The target is preprotein translocase subunit SecB from Cyclobacteriaceae.

Target sequence: MNPKKAIDIKFQIKGMELLESKLSEPKQPLPPNSFFQFDLKIEHRLNLEKKLLIVICEVSILNETKTTIFGQLKGSCIYWLENMNDYSVNKDELSLPEEFIVTLNSITISSIRGLMFSYFRGTFLHQAILPVIDPKMMESNKNK

Starting binder: NRDLLIDKSEPSEEDRRDEARLQEHVDRLDPKGAAKAKGKDKEKNRVRRKKSVTKIHLKQLPTQNLDGLSGEEAEALMDKLMERKEELQAQ

Computed backbone of the complex, before any changes:
């Protein structure tokens, strides 16, 4: 019997949490035409009994030369996967389709973009907006 | 397919903080399940860390006031912005 395809995974977002936030005011005001750079770190957590897949995204906001970190924001999204057991390889391992993982990562990043807007409103980072990301950048075999 | 393997290595202090916060959140979503998980079933209710991390680097497009730019300067900025947009879309 062939395993089910990834596109048939039913899921719901069950929660979102702001895990950590930091803001580091620069010693001098930023120039009005400053560019920002962003480093994202995406991790996953599991709760197999409750069928939960948790996506954690940490965004670091840096100056143009990456010599200073202006802020960091780490958030998470909790997803309930109705048929998660169909993808369980063993008690310690899931094998999920790459496109599904990319989908959840994308939804989580979009949620973090909104959290960044709200958190940094009224600060010197009010114009630090996370760019739109090509989903292919999140694939495990993605080349630059 | 991507394999999500539970990471059994020693967690960092940051990992422990994250797992604790997430475990609290998970328990709030299902209070009955959290109560049942006391004792020997606690390990089954635990939020578990995965081995791999994905890192992505991005550059924000410039935010500038165009009113003071010459036509040549404005055209150069437009070209830079279009190049950045294509990089983001092509990846």
């Amino acid at each position: 019997m062939n395993p089910k395809k990834a596109i048939d995974i039913k899921f719901q977002i069950k929660g979102m949490e702001l895990l950590e936030s930091k803001l580091s005011e620069p010693k001098q005001p930023l120039p009005p035409n400053s560019f920002f750079q962003f480093d994202l770190k995406i991790e996953h957590r599991l709760n197999l009994e409750k069928k939960l897949l948790i996506v954690i995204c940490e965004v670091s906001i840096l100056n143009e030369t990456k010599t200073t970190i202006f802020g960091q924001l780490k958030g998470s999204c909790i997803y309930w996967l109705e048929n998660m057991n169909d993808y369980s390889v063993n008690k310690d391992e899931l094998s999920l389709p790459e496109e599904f993982i990319v989908t959840l990562n994308s939804i989580t990043i979009s949620s973090i973009r909104g959290l960044m807007f709200s958190y940094f409103r009224g600060t010197f980072l009010h114009q630090a907006i996370l760019p739109v990301i090509d989903p292919k950048m999140m694939e495990s075999n993605k080349n630059k | 397919n991507r394999d999500l393997l539970i990471d059994k290595s020693e967690p960092s202090e940051e990992d422990r903080r994250d797992e604790a916060r997430l475990q609290e959140h998970v328990d709030r979503l299902d209070p009955k399940g959290a109560a049942k998980a006391k004792g020997k079933d606690k390990e089954k209710n635990r939020v578990r860390r995965k081995k791999s991390v994905t890192k992505i680097h991005l550059k924000q497009l410039p935010t500038q006031n165009l009113d003071g730019l010459s036509g040549e300067e404005a055209e150069a900025l437009m070209d830079k912005l279009m190049e950045r947009k294509e990089e983001l879309q092509a990846q």

All structures and binding effects described here are computed, and would need confirming by experiment.

The first mutant is Asp18→Trp + Arg46→Tyr. Binder Asp18, in the first helix, forms a salt bridge with target Lys74, while loop residue Arg46 only grazes the target. Predicted affinity is essentially unchanged, so neither mutation is kept. Trp18 spreads across target Leu19, Glu20, Arg45, Ile56 and Lys74, perhaps trading charge pairing for packing of similar value.

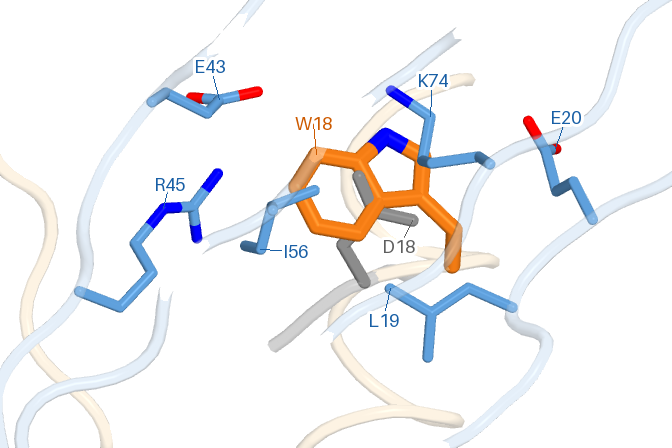
Asp18→Trp near target Leu19, Arg45, Ile56 and Lys74, with the old side chain gray, the new one orange and target residues blue. Each close-up shows one of several predicted models, with close polar atoms joined by dashes; the text counts only contacts that most of the models share.

Gln91→Tyr changes the binder's C-terminus, which brushes target Asp134, Lys136 and Met137. It is predicted to be harmless and is set aside. The ring rests on target Met137, probably too peripheral a contact to matter.

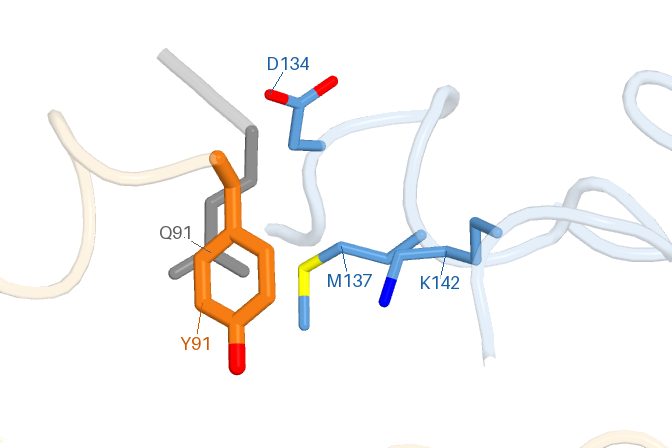
Gln91→Tyr beside target Asp134, Met137 and Lys142.

In His25→Leu + Ile56→Leu, the binder's helical histidine lies against target Gly15, Met16 and Ile78, and its second-strand isoleucine pairs with the backbone of target Leu40 and touches Met138. Predicted affinity holds steady, and the starting design stays. Leu25 shifts to target Glu17, while Leu56 keeps the pairing and finds similarly hydrophobic company in target Leu40, Ile133 and Met137.

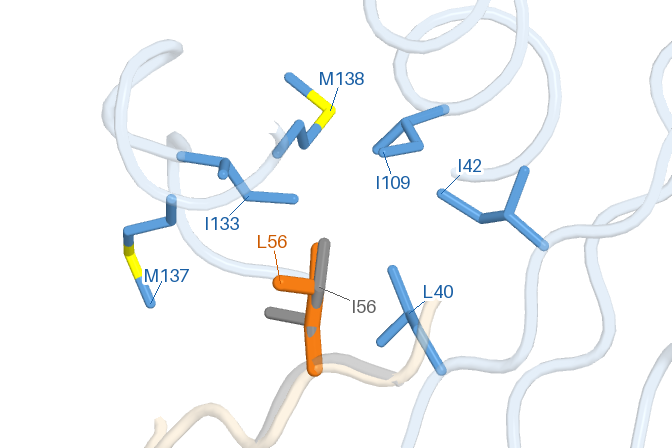
Ile56→Leu among target Leu40, Ile133, Met137 and Met138.

Next comes Glu19→Asp + Arg48→Lys. Binder Glu19 hardly reaches target Arg45 from the first helix, and loop residue Arg48 pairs with the backbone of target Leu46. Predicted affinity increases, making this the best design so far. Asp19 forms a salt bridge with target Arg45, while Lys48 preserves the backbone bond. The shorter acid seems better placed, although neither mutation is tested alone.

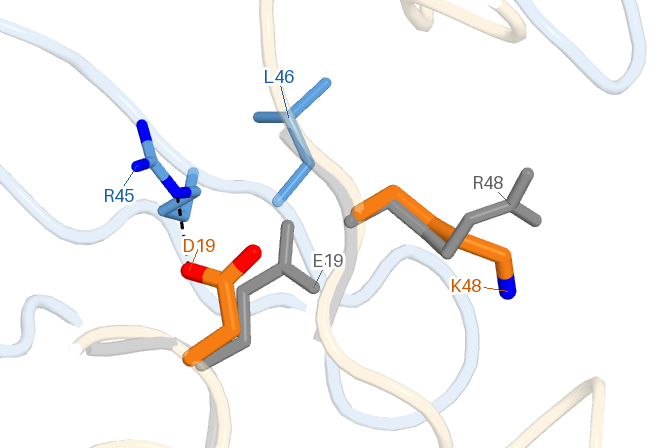
Glu19→Asp + Arg48→Lys with target Arg45 and Leu46.

On that background, Val26→Phe + Ile56→Leu alters a helical valine lying against target Lys50 and Leu52, and the strand isoleucine beside target Leu40 and Met137. Predicted affinity decreases sharply, and both are dropped. Each new residue retains those partners, but binder Leu29 loses target Ile78 and binder Leu58 loses target Met137. Since Leu56 was tolerated earlier, the bulky phenylalanine is the likelier cause, though this is unproven.

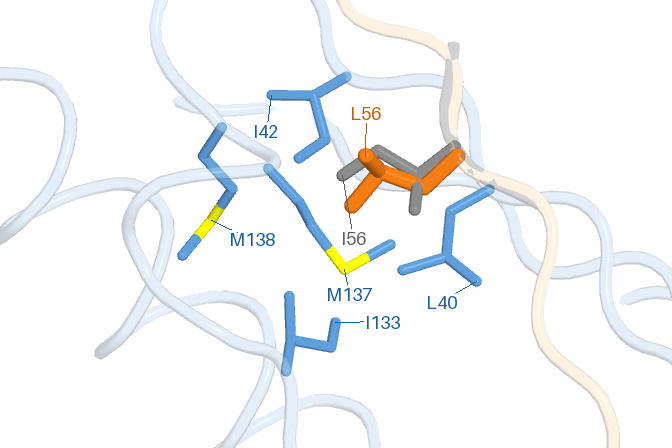
Ile56→Leu surrounded by target Leu40, Ile42, Ile133, Met137 and Met138.

Arg2→Tyr + Asp18→Thr replaces the binder's salt-bridge partners for target Glu98 and Lys74, respectively. The pair is predicted to be harmless but is not adopted. In the first strand, Tyr2 keeps a backbone bond to target Leu96 and contacts His44, Glu98 and Ile101. Thr18 hydrogen-bonds to target Lys74, so neither salt bridge appears essential.

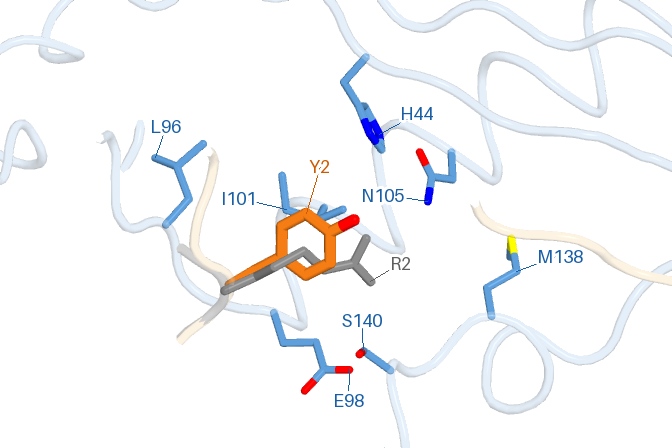
Arg2→Tyr near target His44, Leu96, Glu98 and Ile101.

Lys55→Glu reverses a second-strand charge that leans on target Lys41. Predicted affinity scarcely moves, and the lysine stays. Despite its complementary charge, Glu55 only skims target Lys41 and forms no salt bridge.

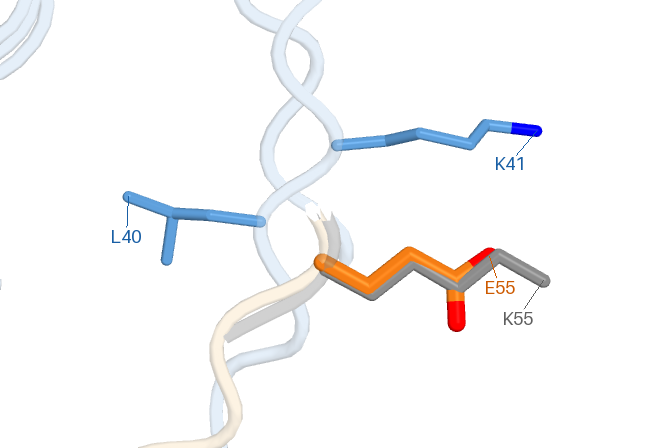
Lys55→Glu beside target Leu40 and Lys41.

Ile6→His falls just past the binder's first strand, where isoleucine rests on target Asp92 and bonds to its backbone. The mutation is predicted to be harmful and is discarded. His6 has no lasting contact, and binder Arg2 loses its links to target Leu96 and Glu98. Isoleucine probably helps seat the whole N-terminal segment.

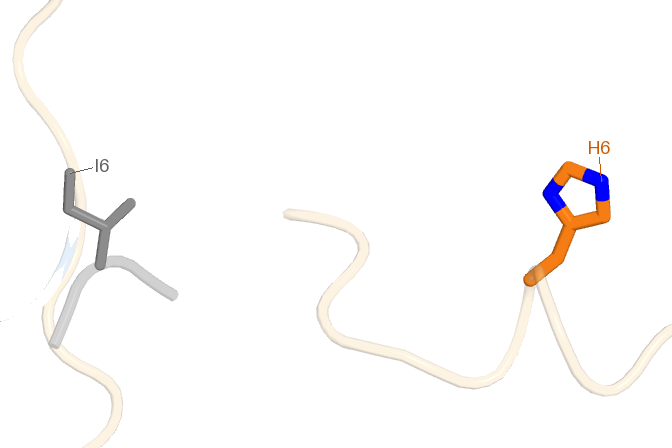
Ile6→His, with the old binder superimposed on the new pose and no target residue near enough to show.

In Asp15→Lys + Arg84→Trp, the binder's aspartate pairs with target Arg45 but sits near Glu43, while its third-helix arginine has no stable partner. Predicted affinity is about the same, so neither is retained. Lys15 pairs with target Glu43 but sits near Arg45, apparently exchanging one mixed electrostatic setting for another. Trp84 covers target Phe35, Gln37 and Glu64 without evident benefit.

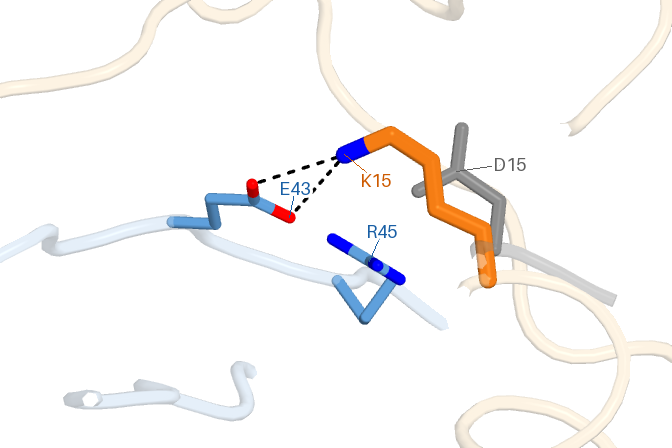
Asp15→Lys with target Glu43 and Arg45.

Lys59→Val + Gln64→Pro changes a second-strand lysine touching target Gln37 and a loop glutamine hydrogen-bonded to target Asn33. Predicted affinity increases greatly, and this becomes the best design so far. Val59 still touches target Gln37, Pro64 largely leaves target Asn33, and binder Leu88 now meets target Phe35 and Glu64. Valine favors strands and proline stiffens loops, so the gain may be conformational, but their contributions cannot be separated.

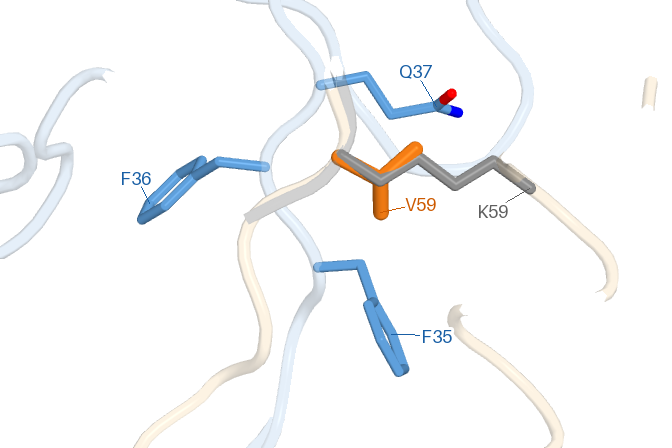
Lys59→Val alongside target Phe35, Phe36 and Gln37.

Arg21→Tyr + His25→Lys returns to the first helix. Binder Arg21 bridges to target Glu17 and bonds to the backbone of Leu18 and Leu19, while binder His25 covers target Gly15, Met16 and Ile78. The combination is predicted to be harmless and goes no further. Both new side chains contact target Glu17, Tyr21 with a hydrogen bond, possibly offsetting what is lost.

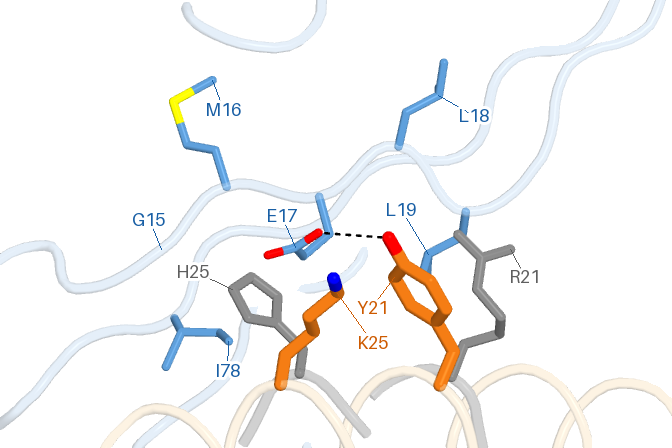
Arg21→Tyr + His25→Lys facing target Gly15 through Leu19 and Ile78.

Lys50→Val affects a binder loop residue that pairs with the backbone of target His44 and lies against His44 and Leu46. It is predicted to be helpful and joins the best design so far. Val50 keeps these contacts and adds target Arg45. A branched, uncharged side chain plausibly suits this extended stretch beside a positive target residue.

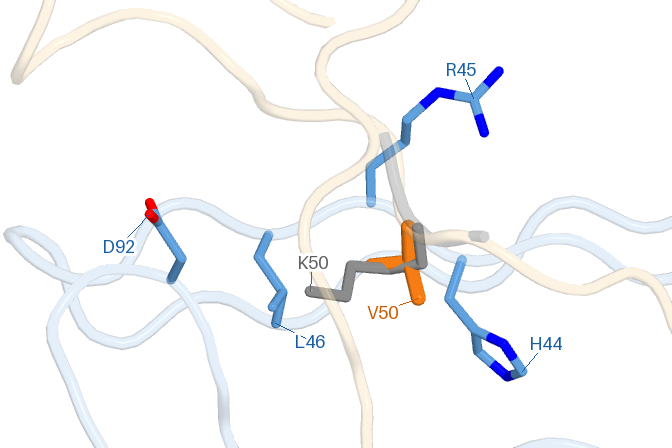
Lys50→Val against target His44, Arg45 and Leu46.

With Asn1→Glu + Arg28→Leu, the binder's terminal asparagine touches target Ser95 and Leu96, and its helical arginine hardly reaches target Glu17. Predicted affinity stays level, and both mutations are left out. Glu1 preserves the hydrogen bond to target Ser95 and Leu28 has no persistent contact, so little seems to be at stake.

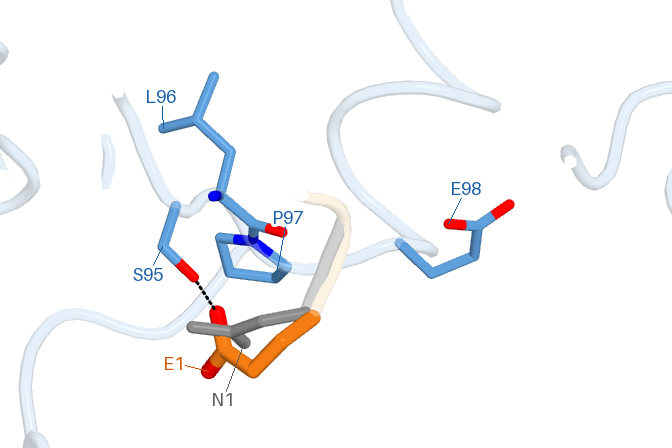
Asn1→Glu near target Ser95 through Glu98.

Thr54→Glu + Val59→Asn alters the second strand, where threonine pairs with the backbone of target Ile42 and valine rests on target Phe35 and Gln37. Here predicted affinity decreases, and the pair is rejected. Glu54 keeps the pairing and adds a hydrogen bond to target Asn105, but Asn59 makes only glancing contacts and binder Ile56 loses target Met137. Removing β-branched residues may loosen the strand, and either mutation could be responsible.

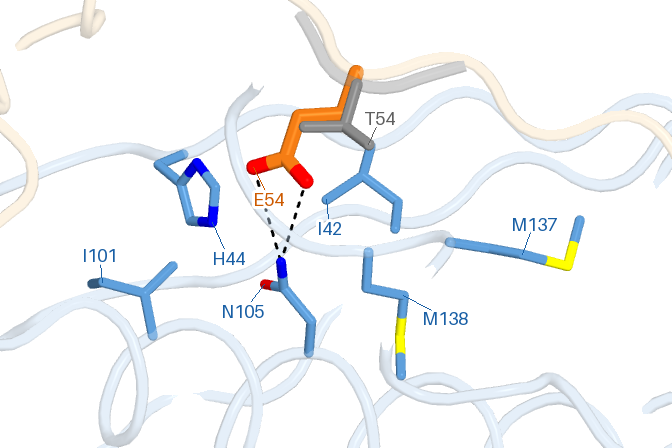
Thr54→Glu near target Ile42, Asn105 and Met137.

Arg2→Val + Asp19→Lys replaces the binder residues that bridge to target Glu98 and Arg45. No clear change in predicted affinity follows, and neither is kept. Val2 holds the backbone bond to target Leu96, while Lys19 has no steady partner. This cautions against crediting the earlier gain to the Asp19 salt bridge alone.

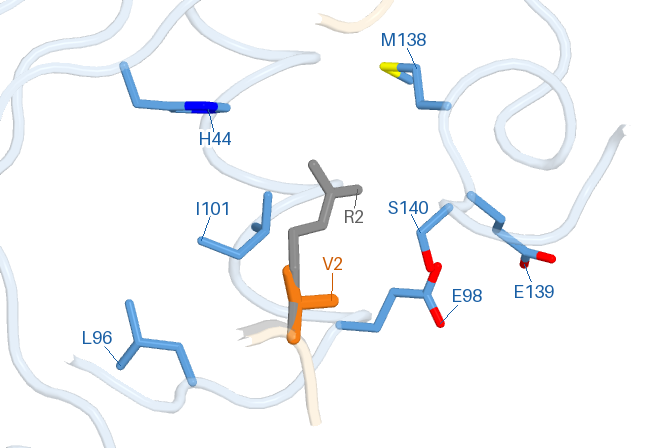
Arg2→Val beside target Leu96, Glu98 and Ile101.

In Arg2→Gly + Asp18→Met, the binder's arginine reaches target Glu98, Ile101, Met138 and Ser140, and its aspartate touches target Leu19 and Lys74. The mutations are predicted to be harmless and are not carried forward. Even glycine pairs with target Leu96, suggesting that the backbone matters most here. Met18 lies on target Leu19, Ile56 and Lys74, perhaps compensating for the lost salt bridge.

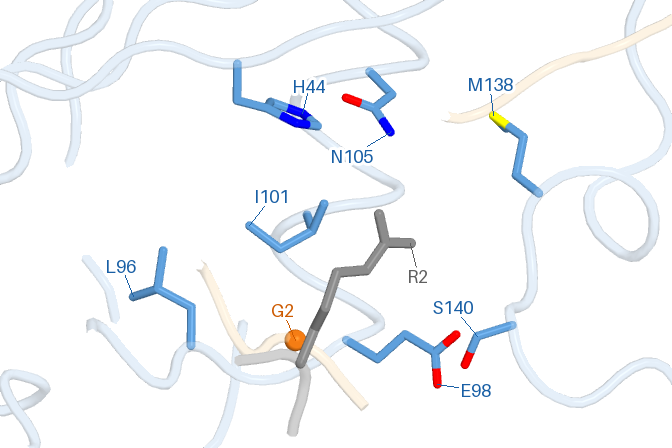
Arg2→Gly near target Leu96, Glu98, Ile101 and Ser140.

The best design overall carries Glu19→Asp + Arg48→Lys + Lys50→Val + Lys59→Val + Gln64→Pro. Its predicted affinity is far above that of the start, and its interface is modelled with confidence.

Final binder: NRDLLIDKSEPSEEDRRDDARLQEHVDRLDPKGAAKAKGKDKEKNRVKRVKSVTKIHLVQLPTPNLDGLSGEEAEALMDKLMERKEELQAQ

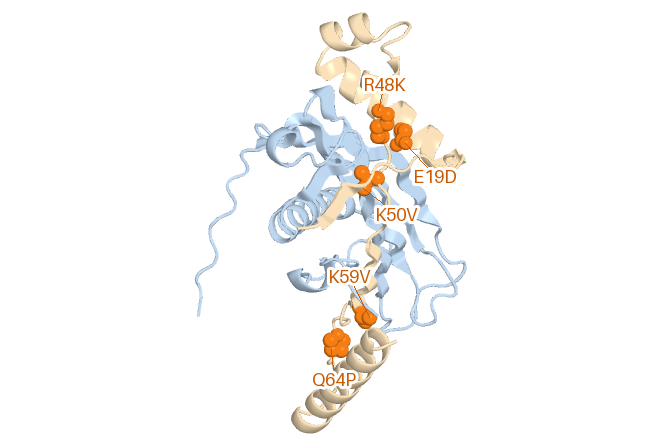
The final complex, with the target pale blue, the binder pale orange and side chains that differ from the start as orange spheres.

For this target, the predictions favor a binder that pairs with exposed backbone. Binder positions 2, 4 and 6 follow target Leu96, Leu94 and Asp92, while positions 48, 50, 54, 56, 58 and 60 run along the target strand from Leu46 to Phe36. The preferred designs have β-branched residues in these stretches, namely Ile6, Val50, Thr54 and Val59, with Pro64 just beyond. Aliphatic side chains at binder positions 56 and 58 meet the hydrophobic patch around target Met137, and the third helix covers target Phe35.

On the binder's first helix, the favored arrangement has modest hydrophobic residues at 22, 26 and 29, and Asp19 (introduced together with Lys48) facing target Arg45. Binder positions 2, 15, 18 and 55 tolerate changes of charge, and added aromatic rings bring no predicted gain. The changes to avoid are histidine at binder position 6 and, less certainly because they come from paired mutations, a bulky ring at 26 and the loss of β-branching at 54 and 59.